# Side-chain preferences of a minibinder against a Mycoplasma histidine triad protein

The surface covered by the binder on the Mycoplasma histidine triad protein HIT consisted of a hydrophobic helix face near the N-terminus and several neighbouring loops, which carried aliphatic, polar and positively charged side chains. The binder was a 92-residue protein that met this surface mainly through its β-strands.

Target sequence: MLEHNCVFCAISASLQSQSNLILEGKHTFVIPDIKPISKGHALVITKAHFQDLSSSPDEALAEAIALAKEYSKTLKAQDASIRGFNFVSNQGAKANQVVFHFHLHIIPRY

Starting binder sequence: VKERYENIEFEVDPESGVSYLAVDLPGGFTVYIYVLSKDKEIIEKAKKIAEEIDKKREFKSYDEVREFARKLVEKYFPEGKHIYFAVQEVDR

Structure prediction before any mutation:
Amino acid sequence: MLEHNCVFCAISASLQSQSNLILEGKHTFVIPDIKPISKGHALVITKAHFQDLSSSPDEALAEAIALAKEYSKTLKAQDASIRGFNFVSNQGAKANQVVFHFHLHIIPRY
Amino acid sequence: VKERYENIEFEVDPESGVSYLAVDLPGGFTVYIYVLSKDKEIIEKAKKIAEEIDKKREFKSYDEVREFARKLVEKYFPEGKHIYFAVQEVDR
């Protein structure tokens, strides 16, 4: 199910035309963050609209973690200067959630 | 191209076809306007939306900011395409 006012739903609906698609699974996909805080900062996003982690199906969450693992391993293999990663999903406005469609930040640290 | 004047930051990215504007408001609110279009006229309408929000400036709640932005986006884009928004509230 896609949501009318949701930028991630809009991206998901036109995924074939996304020139910056990094990874794609059955339930999720990976794109760069448009406002990255570090080189390689990316988002794992559910294709269907789920508001947050708590409302997302287990199989979509499991795939999101698998894609985050795959992306971070690939980055580390390509760039030895990476010292670590943050994996963050914000839930709720008070926890700095801005777009209310589940996404998992992958943030390389140097 | 990234620009900032007054309380509005915006970046137009012709390669990805995704652009954004961020309107910083008093009370700890920021309105993000995402533009999924390379069309110059659509981008200019998004800028007008950001400017109207900045001109209003003062809002009493998250819901008031969100409803104001929703009405503007609907006014300029009644078909529900091209422009998407989100409201961030930081601790106050």

In the starting design, binder V18 and Y20 on strand 3 lay against target I34, while binder E9 on strand 2 formed a salt bridge with target K35. Binder Y34 and L36 on strand 4 and Y84 on strand 5 together covered V7, A10 and I11 of the target helix. Binder Y32, A86 and Q88 gathered around target V98.

Every structure and every change in binding described here was computed, and none was measured. Each step made one or more replacements in the best design so far and was judged against that design.

## The central strands and the target helix

The first step, Y34W on strand 4, gave a design expected to be a much stronger binder. Tryptophan rested on target V7 and V99, as tyrosine had, and its larger ring probably filled the space between these valines more completely. Contacts also appeared elsewhere, including a salt bridge from binder E11 to target K35 and a backbone hydrogen bond from binder I83 to target N5. The replacement was carried forward.

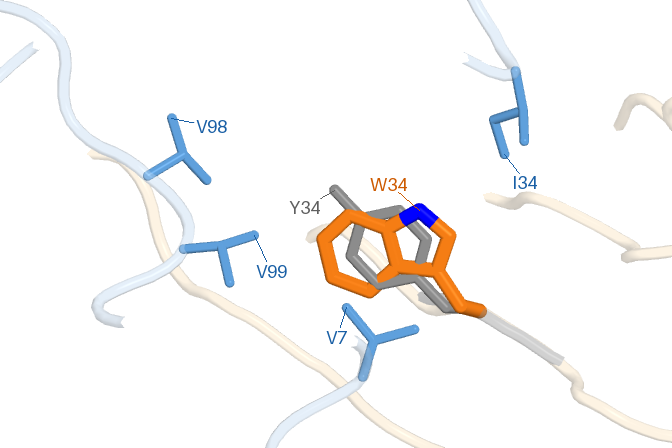
Binder replacement Y34W, with the old side chain in gray, the new one in orange, and target V7, I34, V98 and V99 in blue. Throughout, dashed lines are the polar contacts of just the one model drawn; a bond that most other predictions lack is treated as absent in the text.

The next step combined V12S on strand 2 with Y20L and A22E on strand 3, and a stronger binder was expected. Leucine kept the tyrosine's contact with target I34 but gave up target K35. The new glutamate lay along that lysine and formed a salt bridge with it, where alanine had made no steady contact. Binder S12 only grazed target I34, and the E11 salt bridge and I83 hydrogen bond were lost. The new charge pair was a plausible source of the gain, although no replacement was tested alone. All three were kept.

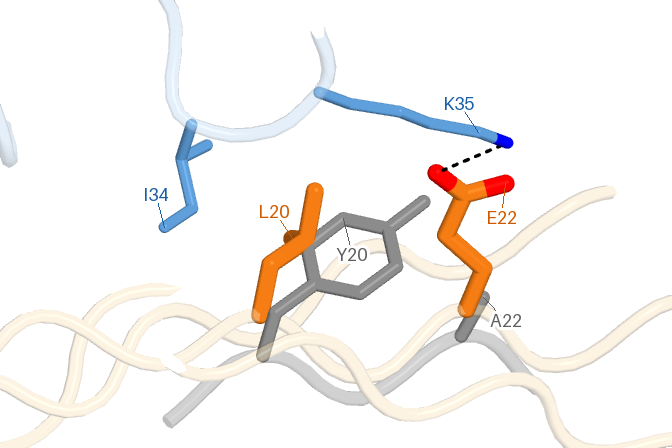
Binder replacements Y20L and A22E beside target I34 and K35.

With Y84H on strand 5, the design was expected to be a weaker binder. Tyrosine had covered target N5, C6, V7 and A10. Histidine added a hydrogen bond to the backbone of C6, but neither it nor the adjacent binder F85 lay against N5 any longer. The hydrogen bond apparently did not repay the loss of the broader ring, and Y84 stayed.

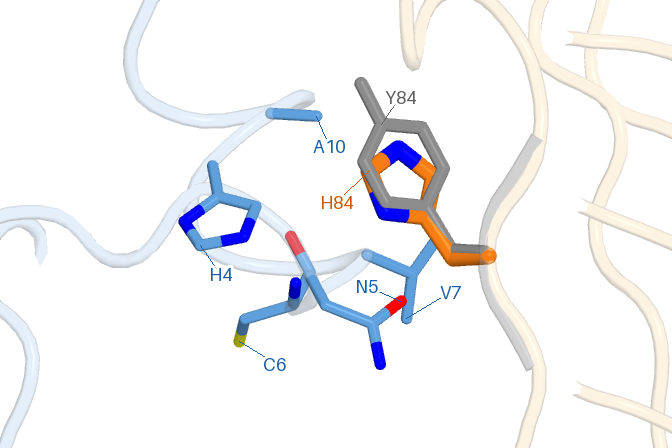
Binder replacement Y84H with target H4, N5, C6, V7 and A10.

Y5W, V18M and T30I together yielded what was expected to be a stronger binder. Binder positions 5 and 30, on strands 1 and 4, had no steady contact with the target before or after. At position 18, valine had touched only target I34, whereas the longer, flexible methionine also reached I11 on the target helix. This added hydrophobic contact was the most visible explanation, though indirect effects of the other two could not be excluded. The variant became the best design so far.

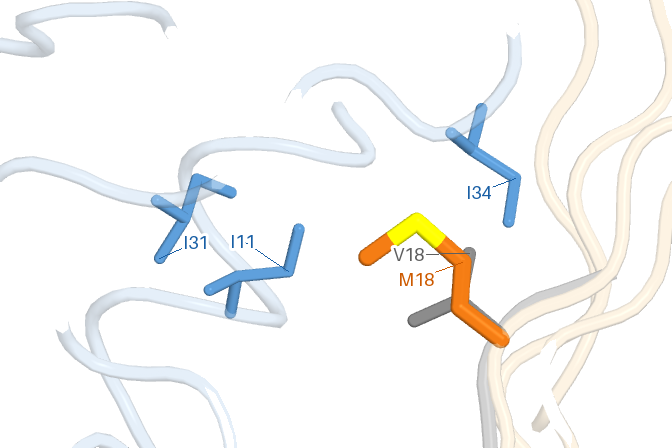
Binder replacement V18M near target I11, I31 and I34.

A step comprising L20Y, W34Y and K56R was expected to give a much weaker binder. Binder position 56, in a helix, made no steady target contact. The restored Y34 still met target V7 and V99, and Y20 again reached target K35, but that lysine lost its salt bridge to binder E9 and its packing against binder E22. Given the first step, the smaller ring at position 34 was a likely cause, and Y20 may also have crowded the glutamates. The variant was set aside.

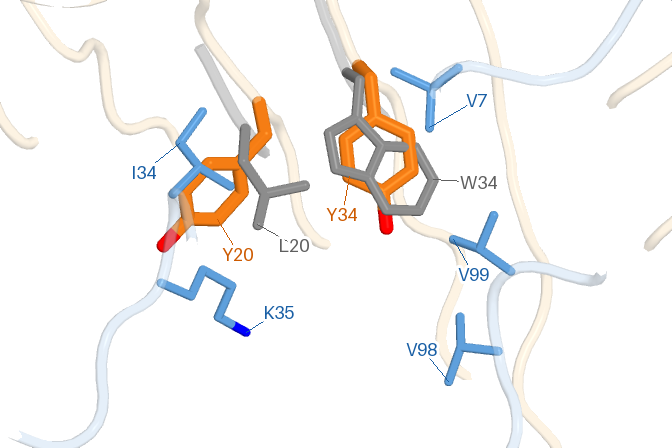
Binder replacements W34Y and L20Y among target V7, I34, K35, V98 and V99.

The variant carrying L20D, Y32H and Y84F was expected to be a weaker binder and was not kept. Phenylalanine preserved the contacts of binder Y84, and histidine still touched target V98. Aspartate reached target K35 but also placed a charge against the hydrophobic target I34. Binder W34 gained contact with target V98, while binder A86 lost it and binder F85 no longer lay against target N5. More polar side chains on aliphatic target residues may have accounted for the decline.

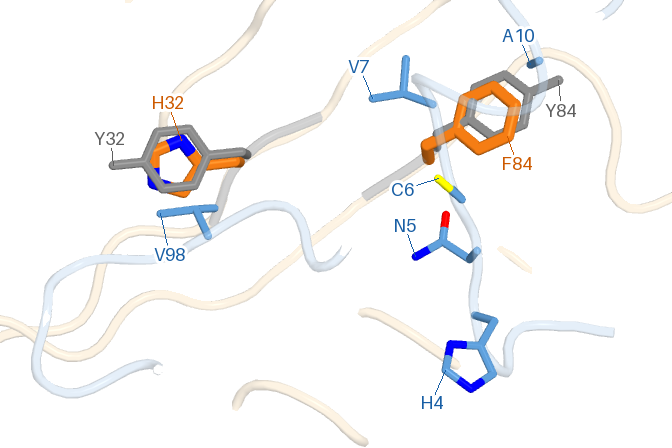
Binder replacements Y84F and Y32H with target N5, C6, V7, A10 and V98.

After S16Y, L20W and W34Y, the expectation was a much weaker binder. Tyrosine at binder loop position 16 touched target N20 as serine had, while binder W20 added target K35 to its contacts and binder Y34 added target I34. Once more, however, K35 lost the E9 salt bridge and its packing with E22. Both steps that paired an aromatic residue at position 20 with the loss of W34 thus behaved alike, leaving the two effects unseparated. The best design so far was unchanged.

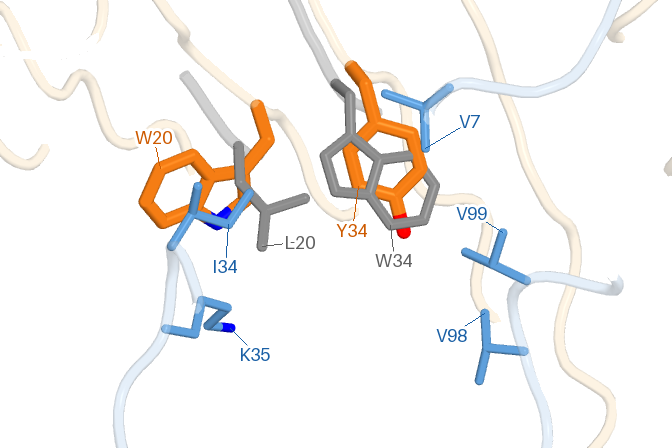
Binder replacements W34Y and L20W among target V7, I34, K35, V98 and V99.

## The charged rim and the adjoining hydrophobic patch

E9K, E15K and S16P produced a design expected to be a weaker binder. On strand 2, the salt bridge to target K35 gave way to positive charges close together. In the binder loop, K15 only brushed target S19, with which E15 had made a backbone hydrogen bond, while proline retained the contact with target N20. Charge repulsion and the lost hydrogen bond were both reasonable explanations, and the replacements were dropped.

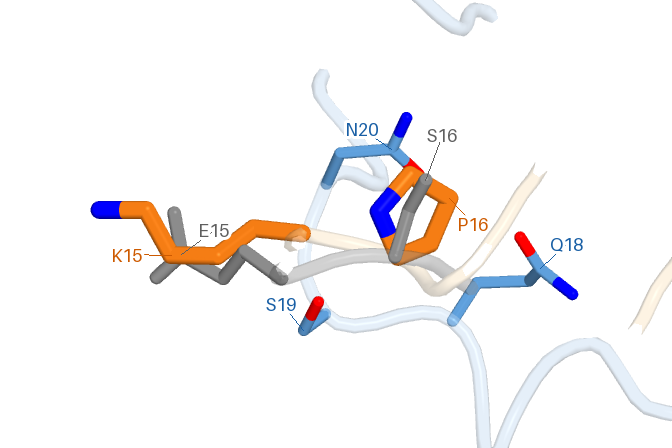
Binder replacements S16P and E15K beside target Q18, S19 and N20.

The combination of E15D, M18G and D91T was expected to make a much weaker binder. It could not be placed reliably on the target, so its contacts were unknown. Glycine removed the side chain that had spanned target I11 and I34, and threonine removed the charge with which binder loop residue D91 had paired with target K94. Either loss could have mattered, as could the shorter acid at position 15. None was retained.

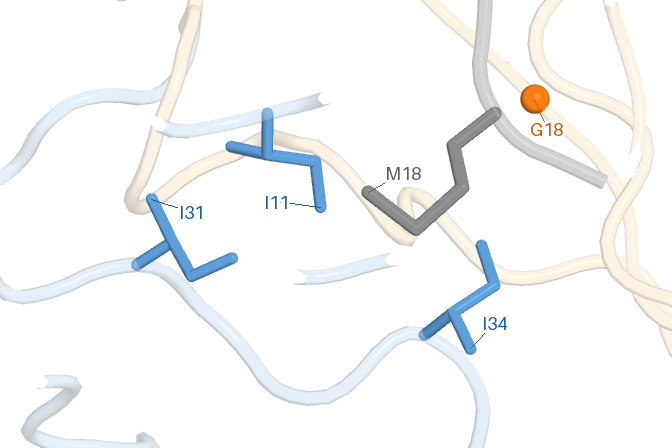
Binder replacement M18G, laid onto the earlier design's pose, with target I11, I31 and I34.

For S12L, L36E and D91W, a much weaker binder was likewise expected, and no dependable arrangement of the complex emerged. Binder L36 had sat on target V7, A10 and I11, where burying a carboxylate would probably be costly. Tryptophan could not replace the salt bridge to target K94, whereas S12 had had little contact to lose. The variant was discarded.

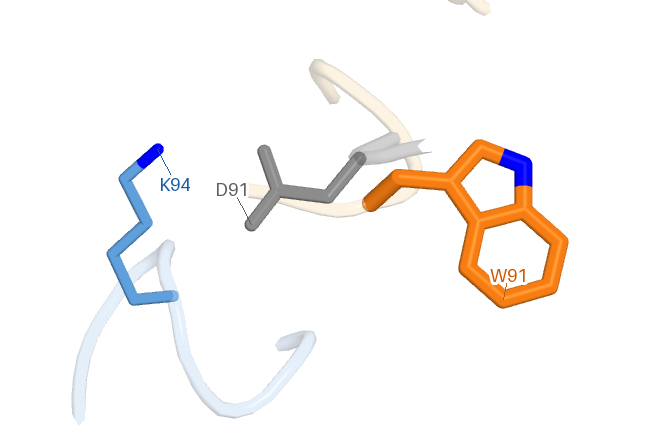
Binder replacement D91W, laid onto the earlier design's pose, beside target K94.

The following step introduced D13L, M18Y and L36F, and the product was expected to be a much weaker binder. Both aromatic residues kept their predecessors' partners, and leucine on strand 2 settled against target I34, which aspartate had only skimmed. Binder S16 exchanged its packing for hydrogen bonds with target Q18 and N20, and the salt bridge from binder D91 to target K94 disappeared. These contacts did not readily explain so large a decline, though the rigid rings may have fitted the helix face less well. The step was not adopted.

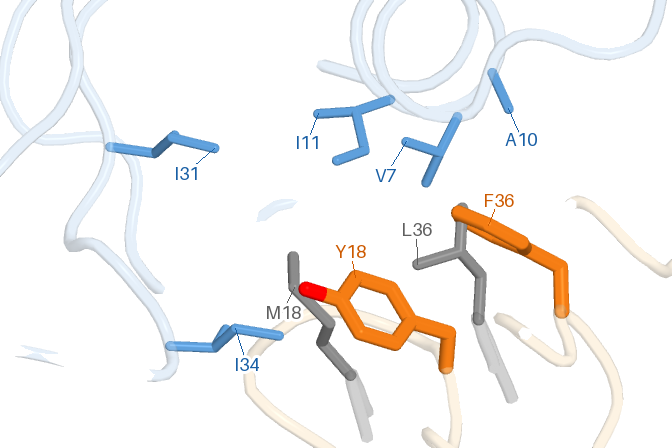
Binder replacements L36F and M18Y against target V7, A10, I11, I31 and I34.

## Strand 5 and its neighbours

Y32H, F85V and Q88E were expected to leave the design a weaker binder. Histidine and glutamate both remained on target V98, although they offered it a smaller ring and a charge. Valine made only slight contact with target N5 and lacked the backbone hydrogen bond of F85, and binder M18 lost target I34. Since valine has the same backbone groups as phenylalanine, the missing bond suggested a local shift. The earlier residues were retained.

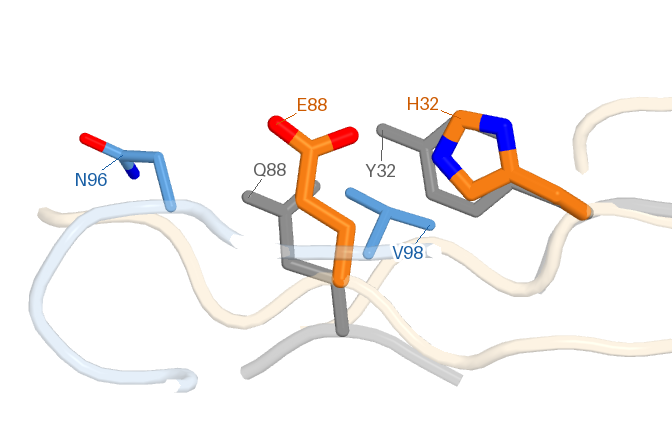
Binder replacements Q88E and Y32H near target N96 and V98.

A design with W34V, Y84H and A86L was expected to be a much weaker binder and went no further. Its position on the target was uncertain. Both large binder rings on target V7 had been reduced, one by a replacement already unfavourable alone, and leucine may have been too bulky where alanine had met target V98.

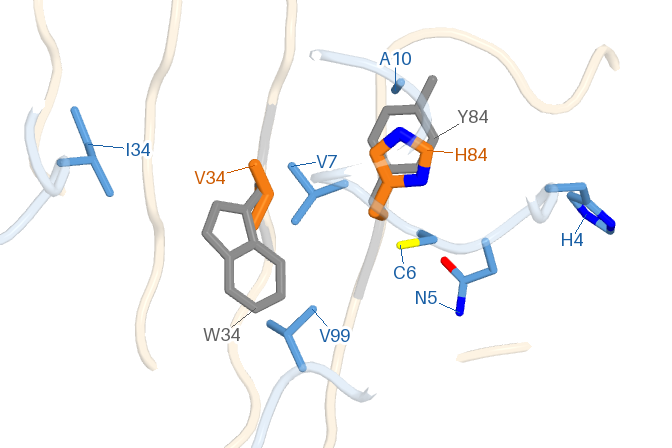
Binder replacements Y84H and W34V, laid onto the earlier design's pose, with target N5, C6, V7, A10, I34 and V99.

## The loop before strand 3 and the margins of the site

S16F alone was expected to make the binder neither stronger nor weaker. Phenylalanine touched target S19 as well as N20, the serine's partner, and binder L20 gained contact with target K35. Extra hydrophobic surface seemed to bring little against this polar target loop, so serine remained.

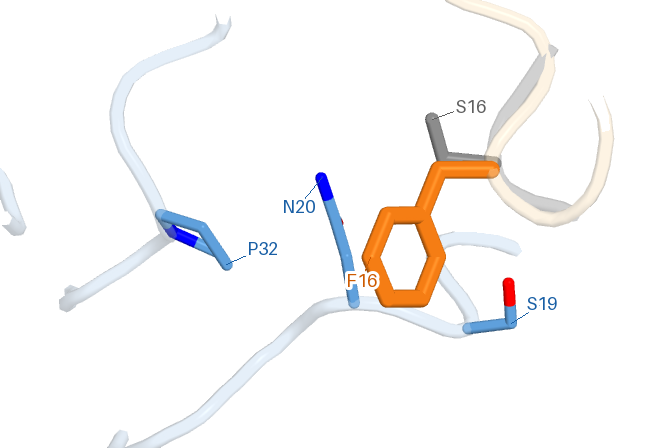
Binder replacement S16F beside target S19, N20 and P32.

The single replacement M18W gave what was expected to be a weaker binder. Tryptophan kept target I11 and reached target Q18, N20 and I31, but it lost target I34. The large ring presumably could not lie across I11 and I34 as methionine did, and its wider reach did not compensate. M18 was kept.

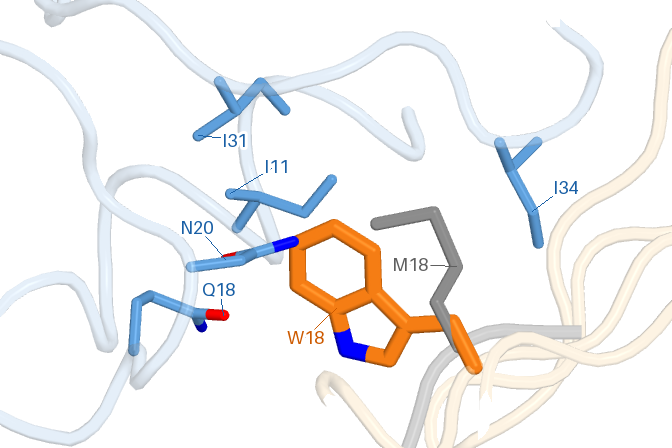
Binder replacement M18W among target I11, Q18, N20, I31 and I34.

When M18G, Y32R and A86L were made together, a much weaker binder was expected. No trustworthy placement was obtained, so only the former contacts offered clues. The variant lacked the methionine that had covered target I11 and I34, and it brought charge and bulk to positions that had faced target V98. It was not carried forward.

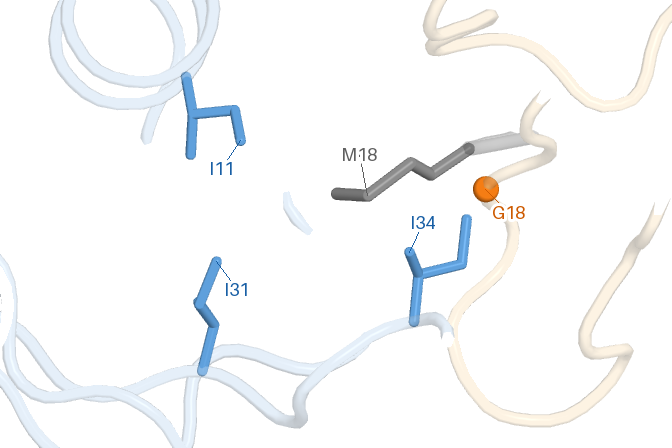
Binder replacement M18G with target I11, I31 and I34.

With V1Q, at the start of strand 1, the design was expected to be about as strong a binder as before. Neither valine nor glutamine made steady contact with the target, consistent with a position outside the interface. Valine was left in place.

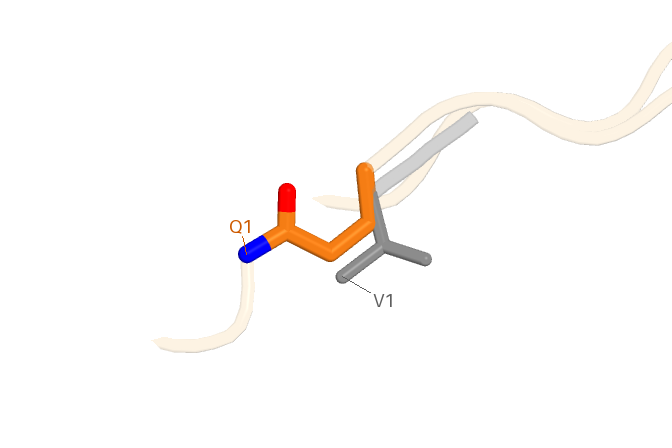
Binder replacement V1Q, with no target residue close enough to be drawn.

E9R, E15A and F85D resulted in a design expected to be a much weaker binder. Arginine, like lysine earlier, replaced the salt bridge with a like charge near target K35. Aspartate lost the packing and backbone hydrogen bond of F85 at target N5, although binder R70 now touched and hydrogen-bonded to that residue. Alanine preserved the backbone bond to target S19, which made the other two replacements the likelier causes. The variant was rejected.

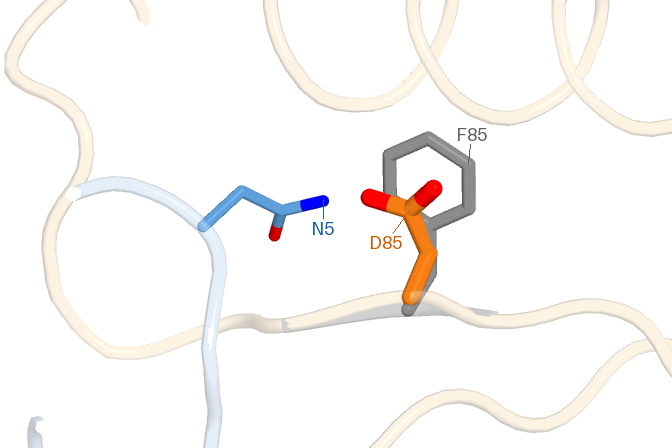
Binder replacement F85D beside target N5.

## The interface as a whole

The best design overall was that of the fourth step, which carried Y5W, V12S, V18M, Y20L, A22E, T30I and Y34W. It was expected to be a much stronger binder than the starting design, and its interface was predicted with confidence.

Final binder sequence: VKERWENIEFESDPESGMSLLEVDLPGGFIVYIWVLSKDKEIIEKAKKIAEEIDKKREFKSYDEVREFARKLVEKYFPEGKHIYFAVQEVDR

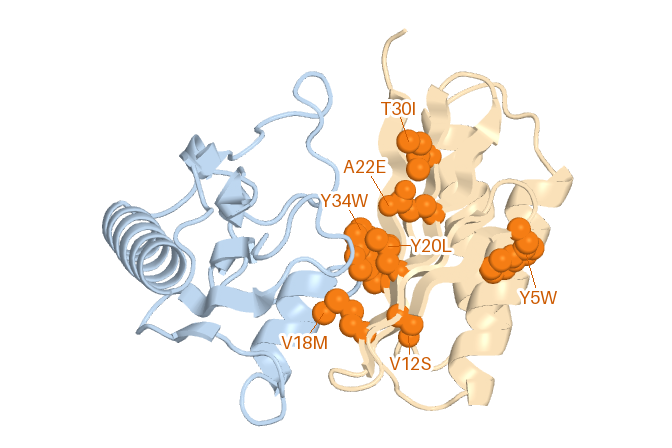
The final complex, with the target in pale blue, the binder in pale orange, and the side chains that differ from the start as orange spheres.

The predictions favoured a hydrophobic centre with side chains of well-matched size. Single replacements supported tryptophan over tyrosine at binder position 34, against target V7 and V99; tyrosine over histidine at 84, along the start of the target helix; and methionine over tryptophan at 18, across target I11 and I34. Combined replacements suggested, less firmly, leucine at binder positions 20 and 36, with binder Y32, A86 and Q88 around target V98 and binder F85 beside target N5.

At the rim, the predictions favoured acidic partners for the target's lysines, with binder E9 and E22 at K35 and binder D91 at K94, although this evidence also came from combined steps. Binder positions 1 and 16 tolerated the single replacements tried. The features to avoid, as they appeared in designs predicted to be weaker, were positive charge near target K35, charged side chains on the hydrophobic patch, smaller side chains at binder positions 18, 34, 84 and 85, and aromatic rings in place of the methionine and leucines at 18, 20 and 36.